Side-chain substitutions in a nanobody directed at an Aequorivita DUF3244 protein

The target is a DUF3244 domain-containing protein from Aequorivita, or possibly one domain of it: MKKLLTLIAFLLVSFVYGQENNNTDYSSTISMEPSEVSSSALLNFEFSDASTIKYIISRNDIDVSTKEISKNEGLQMVKADFSFLENGTYEIRFLIDEVEVKKIAFRKI

The starting binder is a nanobody (VHH) of 122 residues, numbered sequentially along the chain: EVQLQASGGGFVQPGGSLRLSCAASGATLDDGIFGWFRQAPGKEREFVSAITDGPIPEHYYADSVKGRFTISRDNSKNTVYLQMNSLRAEDTATYYCAWFDDSYTRPGRSYWGQGTQVTVSS

In silico complex, binder last:
Amino acid sequence: MKKLLTLIAFLLVSFVYGQENNNTDYSSTISMEPSEVSSSALLNFEFSDASTIKYIISRNDIDVSTKEISKNEGLQMVKADFSFLENGTYEIRFLIDEVEVKKIAFRKI
Amino acid sequence: EVQLQASGGGFVQPGGSLRLSCAASGATLDDGIFGWFRQAPGKEREFVSAITDGPIPEHYYADSVKGRFTISRDNSKNTVYLQMNSLRAEDTATYYCAWFDDSYTRPGRSYWGQGTQVTVSS
């Protein structure tokens, strides 16, 4: 009885740590410039881990574009081409390991 | 082996100007982004400016430097410049240049130069 409960607690703790490692502290290290975009925006990833980053652009809760970025270790920048977007207000959401870690509102002009 | 060399720093009075240079050697860097960053003692590194590759390059600036700093590129010299005008004490920092691969189809590459010191003293 006690050994089984201890084993279950250990497995639960390990699972929680695994999940939190995927979510830790990306929101302050991901940014986009400018917030009013005429053609392209610069995405800035200021964290050390190598990661596969997905971003999803949506308008009125409808996804209009999805891209994946293979980030190396260290800070990285990439250009995102928004020239195909109609003028209006959008969200860009960033996912790491299928978990949303950042959301940014922007305007296409 | 790719190397970036930042230069042009120095001491300047408030309101003065400096031009930083970042020369790339070891390979032609294309399809990417050149960036300038700065770090003051006790602060985190922050974005300053960036320029993209291509026939119509795009120019990006942090809000704190817009209208005062101008980024440019001379492809014949494989060099990026940062013209810094109307300098303020808050611009005092070590300035770093870097290049970032803008490819989505493979892990991106990045290269960093050593810093060059800019000191704006009142």

The starting site spans two strand segments of the target, Ser40 to Leu42 and Gln76 to Lys79, with nearby residues including Asn72 and Leu75. The binder covers it with all three CDRs and several framework side chains. Every structure and binding outcome here comes from prediction, and none from measurement. Each candidate is compared with its parent, the best design up to that point. Mutated residues always belong to the binder.

1. In the Tyr104 to Trp variant, predicted recognition of the target is about equal to that of the parent. This CDR3 tyrosine rests against target Tyr55 and Ile69 and hydrogen-bonds to the backbone of Lys79. The larger indole also reaches Lys67, Val78 and Ala80 but gives up that bond, so gain and loss may cancel. The parent is retained.

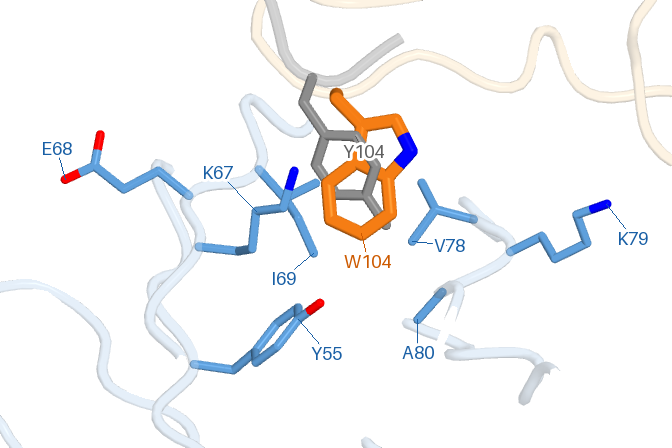
Tyr104 to Trp among target Tyr55, Ile69 and Val78 to Ala80, with the old side chain gray, the new one orange and the target blue. Each close-up shows one of several predicted models, with close polar atoms joined by dashes; a bond that most other predictions lack is treated as absent in the text.

2. The predicted effect of Arg106 to Phe on binding is negative. The arginine, in CDR3, only grazes target Ser70, and with phenylalanine the complex cannot be placed reliably. So marginal a contact does not explain the decline. Arginine stays.

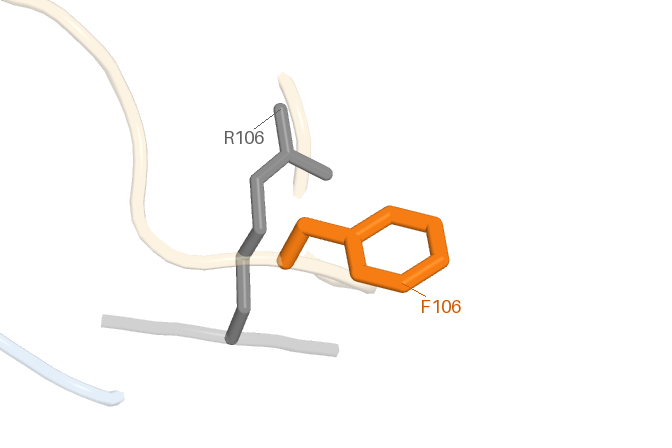
Arg106 to Phe, with no target residue near enough to draw.

3. The Arg106 to Asn variant is expected to engage the target less strongly than the parent does. Again the binding mode is uncertain. A small polar amide fails to replace arginine just as an aromatic ring does, which argues against bulk or hydrophobicity as the sole problem. The mutation is dropped.

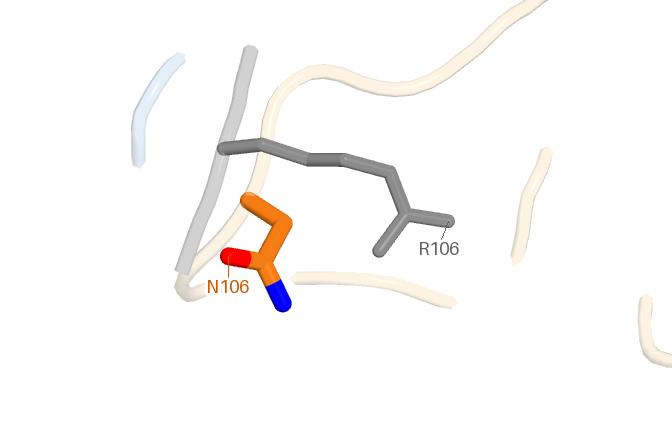
Arg106 to Asn, with no target residue in the immediate vicinity.

4. With Arg106 to Tyr, modelled recognition is poorer than in the parent. Tyrosine keeps the faint touch on target Ser70, so the contacts offer no explanation. All three replacements remove a positive charge, which may matter to the loop or its surroundings. The parent is unchanged.

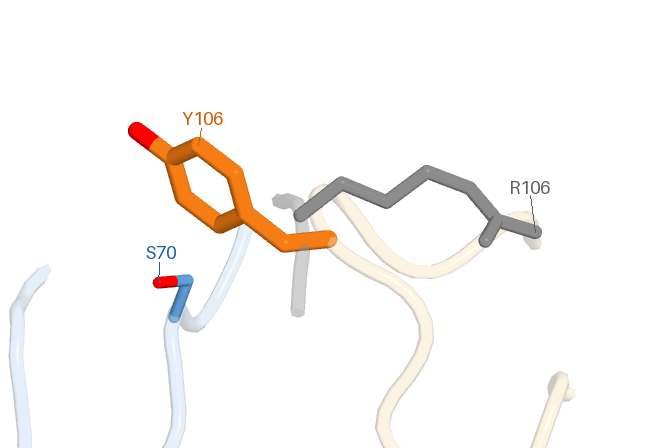
Arg106 to Tyr beside target Ser70.

5. The computed effect of Phe100 to Lys on binding is positive. The CDR3 phenylalanine lies against target Leu75, Gln76 and Met77; lysine keeps the first two, and the binder shifts. In the framework, Arg45 gains a salt bridge to target Glu46, Phe37 meets the same glutamate, and Glu44 reaches target Ser28. Binder Ile33 loses Val78, Phe47 loses Met77, and Asp102 loses its hydrogen bond to the Lys79 backbone. The benefit probably comes from this repositioning, which a flexible side chain may allow more readily than a ring. This candidate becomes the parent.

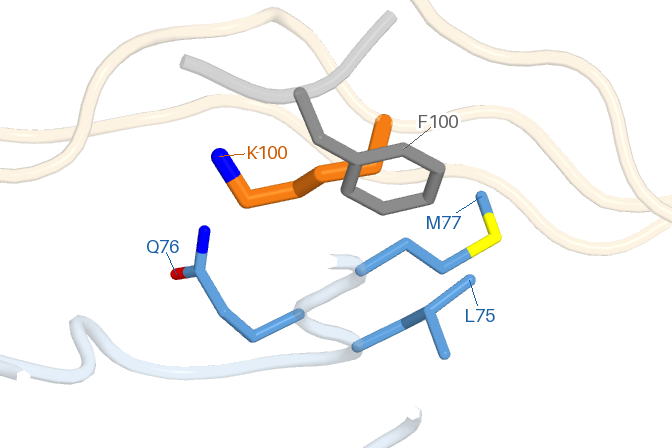
Phe100 to Lys beside target Leu75, Gln76 and Met77.

6. The variant combining Gly108 to Pro and Ser110 to Thr is predicted to engage the target far less strongly than the parent. In the parent's CDR3, Gly108 brushes target Asn72, while Ser110 sits against Leu75 and hydrogen-bonds to its backbone. The variant has no dependable pose. Proline restricts the backbone and threonine adds a methyl group at a close contact, so either could be responsible. Neither is kept.

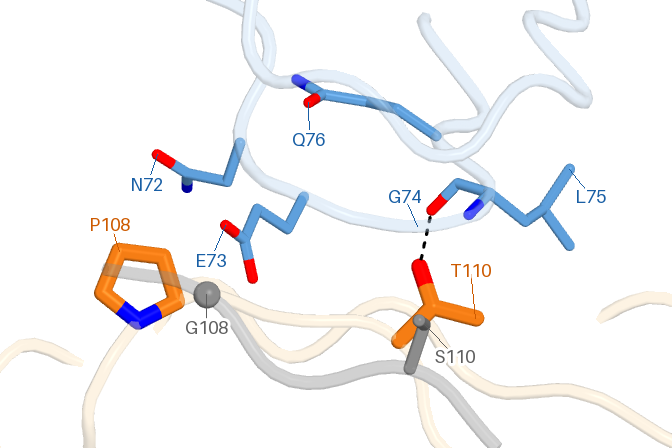
Gly108 to Pro and Ser110 to Thr along target residues Asn72 to Gln76.

7. With Tyr104 to Trp and Gly108 to Gln together, predicted recognition is much poorer than in the parent. Tyr104 now lies against target Val78, and Gly108 is at the edge of Asn72; the variant's own contacts cannot be assigned with confidence. Tryptophan was tolerated in the first candidate, but that was before the binder shifted, so glutamine cannot be blamed alone. Both are discarded.

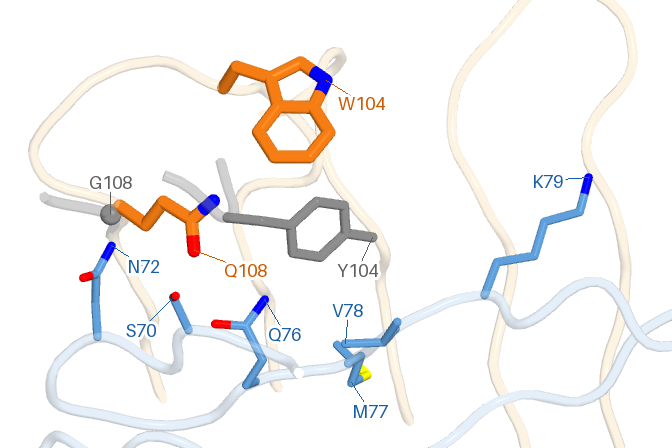
Tyr104 to Trp and Gly108 to Gln, superposed on the parent's pose, near target Ser70, Asn72 and Gln76 to Lys79.

8. The modelled effect of Ser110 to Tyr on binding is strongly negative. Serine holds its hydroxyl close to the backbone of target Leu75, whereas the tyrosine variant finds no well-defined position. A long aromatic side chain probably cannot reproduce that short-range hydrogen bond and may crowd the target. Serine remains.

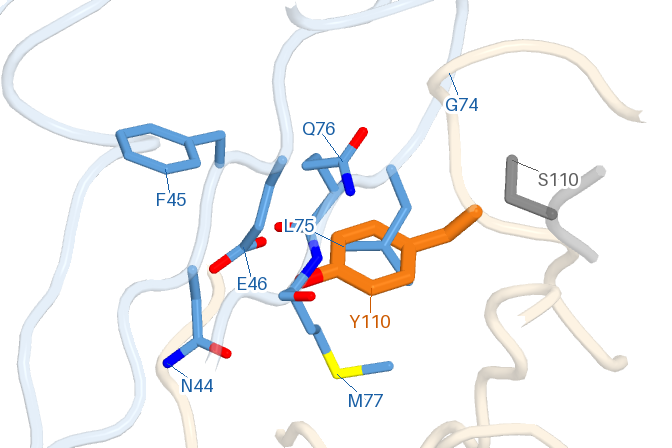
Ser110 to Tyr, overlaid on the parent's pose, near target Asn44 to Glu46 and Gly74 to Met77.

9. The Gly108 to Thr variant is expected to engage the target much less strongly than the parent. Glycine makes only slight contact with target Asn72, yet replacing it leaves the docking uncertain. One possibility is that threonine, which branches next to the backbone, disfavors the conformation CDR3 needs here. The mutation is rejected.

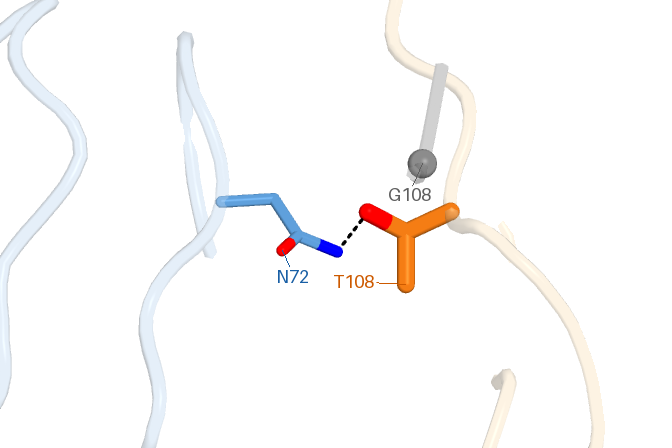
Gly108 to Thr next to target Asn72.

10. In the Ile33 to Leu variant, computed recognition is far poorer than in the parent. This CDR1 isoleucine rests on target Met77, and with leucine no reliable complex emerges. The two side chains are isomers, so the result suggests that shape matters here beyond size and hydrophobicity. Isoleucine is retained.

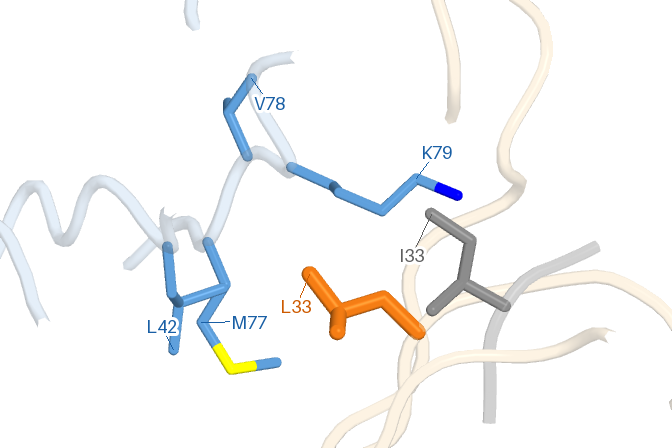
Ile33 to Leu near target Leu42 and Met77 to Lys79.

11. The predicted effect of Thr52 to Val on binding is positive. In the parent, this CDR2 threonine has no persistent contact with the target. Valine exchanges its hydroxyl for a methyl and lightly touches target Leu42, although binder Tyr60 loses a hydrogen bond to Ser40. A nonpolar group of the same shape plausibly suits the neighboring leucine better. Val52 is carried forward.

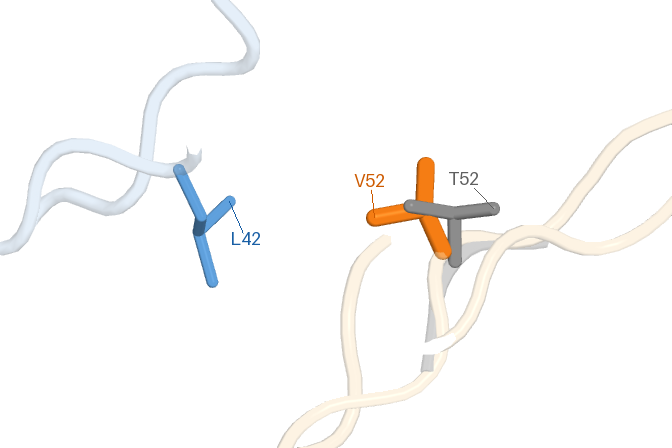
Thr52 to Val beside target Leu42.

12. The variant carrying Ile33 to Trp and Arg106 to Ser is modelled as engaging the target far less strongly than the parent. Ile33 had covered target Met77, and Arg106 had skimmed Lys71 and Asn72; the variant's placement is unresolved. Both positions have already proved sensitive to single mutations, so the loss cannot be assigned to either. The parent stands.

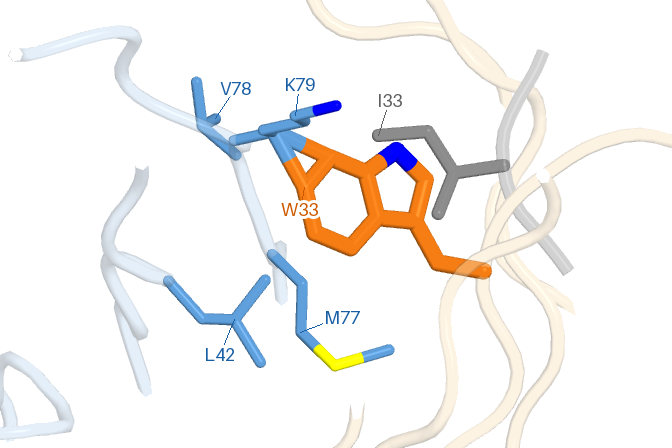
Ile33 to Trp near target Leu42 and Met77 to Lys79.

13. With Gly108 to Arg and Arg109 to Lys, predicted recognition improves over the parent. Glycine's glancing contact with target Asn72 becomes a hydrogen bond from the backbone of Arg108. Position 109 has no lasting target contact with either residue. Elsewhere, binder Glu44 no longer lies near the like-charged target Asp25. The new bond and the relieved repulsion may both help, but neither mutation is tested alone. Glycine is evidently not essential at 108, and both mutations enter the parent.

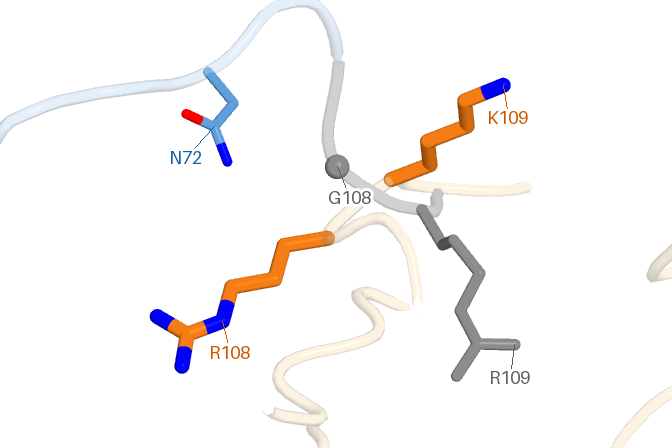
Gly108 to Arg and Arg109 to Lys, with target Asn72.

14. The computed effect of Val52 to Gly on binding is strongly negative. The light contact with target Leu42 gives way to an ill-defined complex. Glycine removes the side chain and frees the backbone, so valine may support the shape of CDR2 as well as supplying nonpolar surface. Valine is kept.

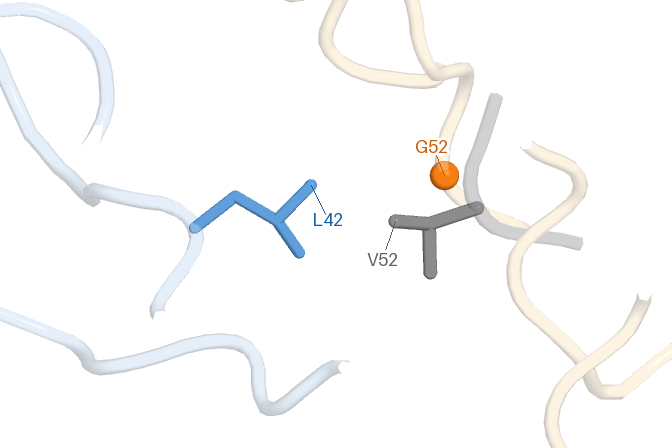
Val52 to Gly next to target Leu42.

15. The Lys100 to Phe variant, a reversion, is predicted to engage the target far less strongly than the parent. Lysine only brushes target Asn72 and Leu75 to Met77, whereas phenylalanine presses on Leu75 to Met77 and the binder shifts again. Binder Ile33 gains Val78 and Phe47 trades Leu42 for Met77. Phe37 loses Leu75, and Arg45 moves onto that leucine, giving up its salt bridge to target Glu46. As in candidate 5, closer local packing appears to cost a better overall arrangement. Lysine stays.

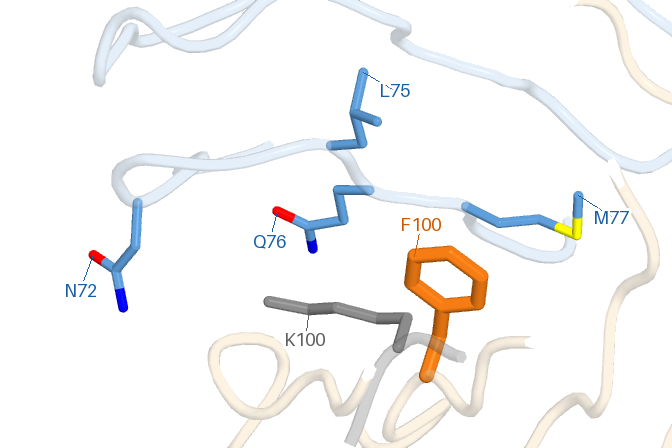
Lys100 to Phe beside target Asn72 and Leu75 to Met77.

16. With Phe34 to Ile and Pro107 to Gln, modelled recognition is better than in the parent. Position 34, in CDR1, loses its slight contact with target Met77, while position 107, in CDR3 and previously without a regular contact, now grazes Asn72. Binder Phe37 gains target Asn44, and Phe47 and Lys100 settle against Met77, although Arg108 loses its backbone bond to Asn72. The benefit seems indirect and cannot be divided between the mutations. Both are adopted.

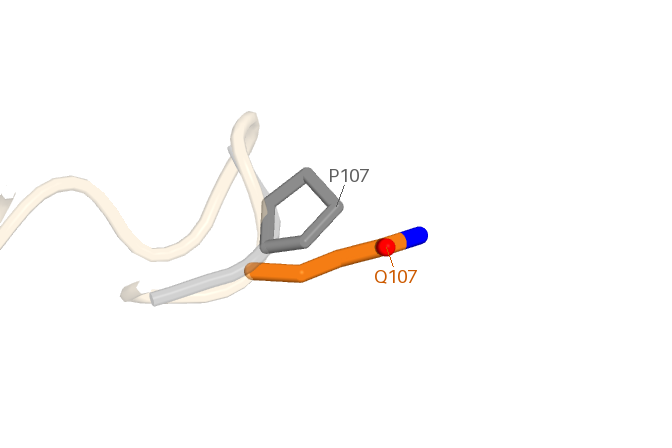
Pro107 to Gln, with no target residue within drawing distance.

17. The expected effect of Ile33 to Phe on binding is negative. The ring extends the contact from target Met77 to Leu42 and Val78, but binder Phe37 loses target Asn44. As with leucine, hydrophobicity seems insufficient without isoleucine's shape, and the added bulk may disturb the framework's fit. The parent is retained.

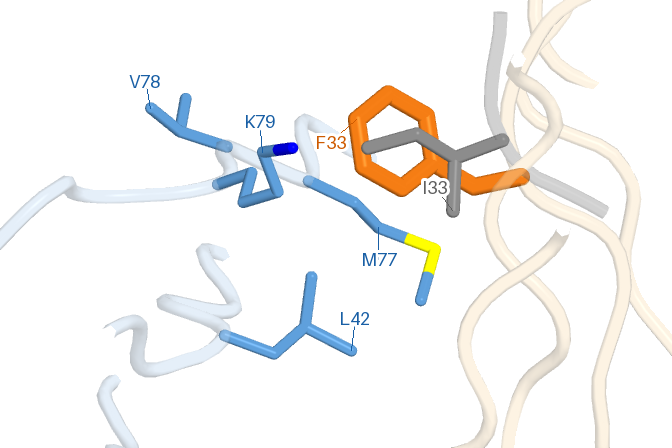
Ile33 to Phe among target Leu42 and Met77 to Lys79.

The best design is candidate 16, with a confidently modelled interface and far better predicted binding than the start. It carries Phe34 to Ile, Thr52 to Val, Phe100 to Lys, Pro107 to Gln, Gly108 to Arg and Arg109 to Lys: EVQLQASGGGFVQPGGSLRLSCAASGATLDDGIIGWFRQAPGKEREFVSAIVDGPIPEHYYADSVKGRFTISRDNSKNTVYLQMNSLRAEDTATYYCAWKDDSYTRQRKSYWGQGTQVTVSS

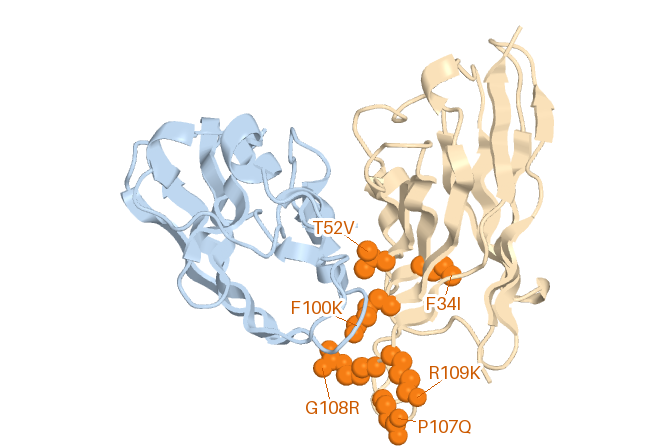
The whole final complex, with the target pale blue, the binder pale orange and side chains that differ from the start as orange spheres.

The predictions favor a binder that covers target Leu42, Leu75 and Met77 with nonpolar surface, largely from the framework. Binder Ile33, Phe37, Phe47 and Lys100 surround Met77, Phe47 and Tyr60 cover Leu42, and Phe37 and Trp112 meet Leu75. Polar contacts flank this patch: binder Arg45 pairs with target Glu46, Glu58 pairs with Lys79, and Ser110 bonds to the Leu75 backbone. Binder Asp63 hydrogen-bonds to target Glu33 and Ser35, despite sharing the glutamate's charge. Of these residues, only positions 33, 100 and 110 were varied.

Among the side chains tried, the models prefer isoleucine at 33, valine at 52 (which ends up against target Lys79), flexible lysine at 100, arginine at 106 and small, hydrogen-bonding serine at 110. Arg108 with Lys109, and Ile34 with Gln107, are supported only as pairs. The predictions disfavor leucine or aromatic rings at 33, glycine at 52, phenylalanine at 100, threonine at 108 and tyrosine at 110. Above all, they discourage adding local packing at the expense of the framework's fit around target Asn44 and Glu46.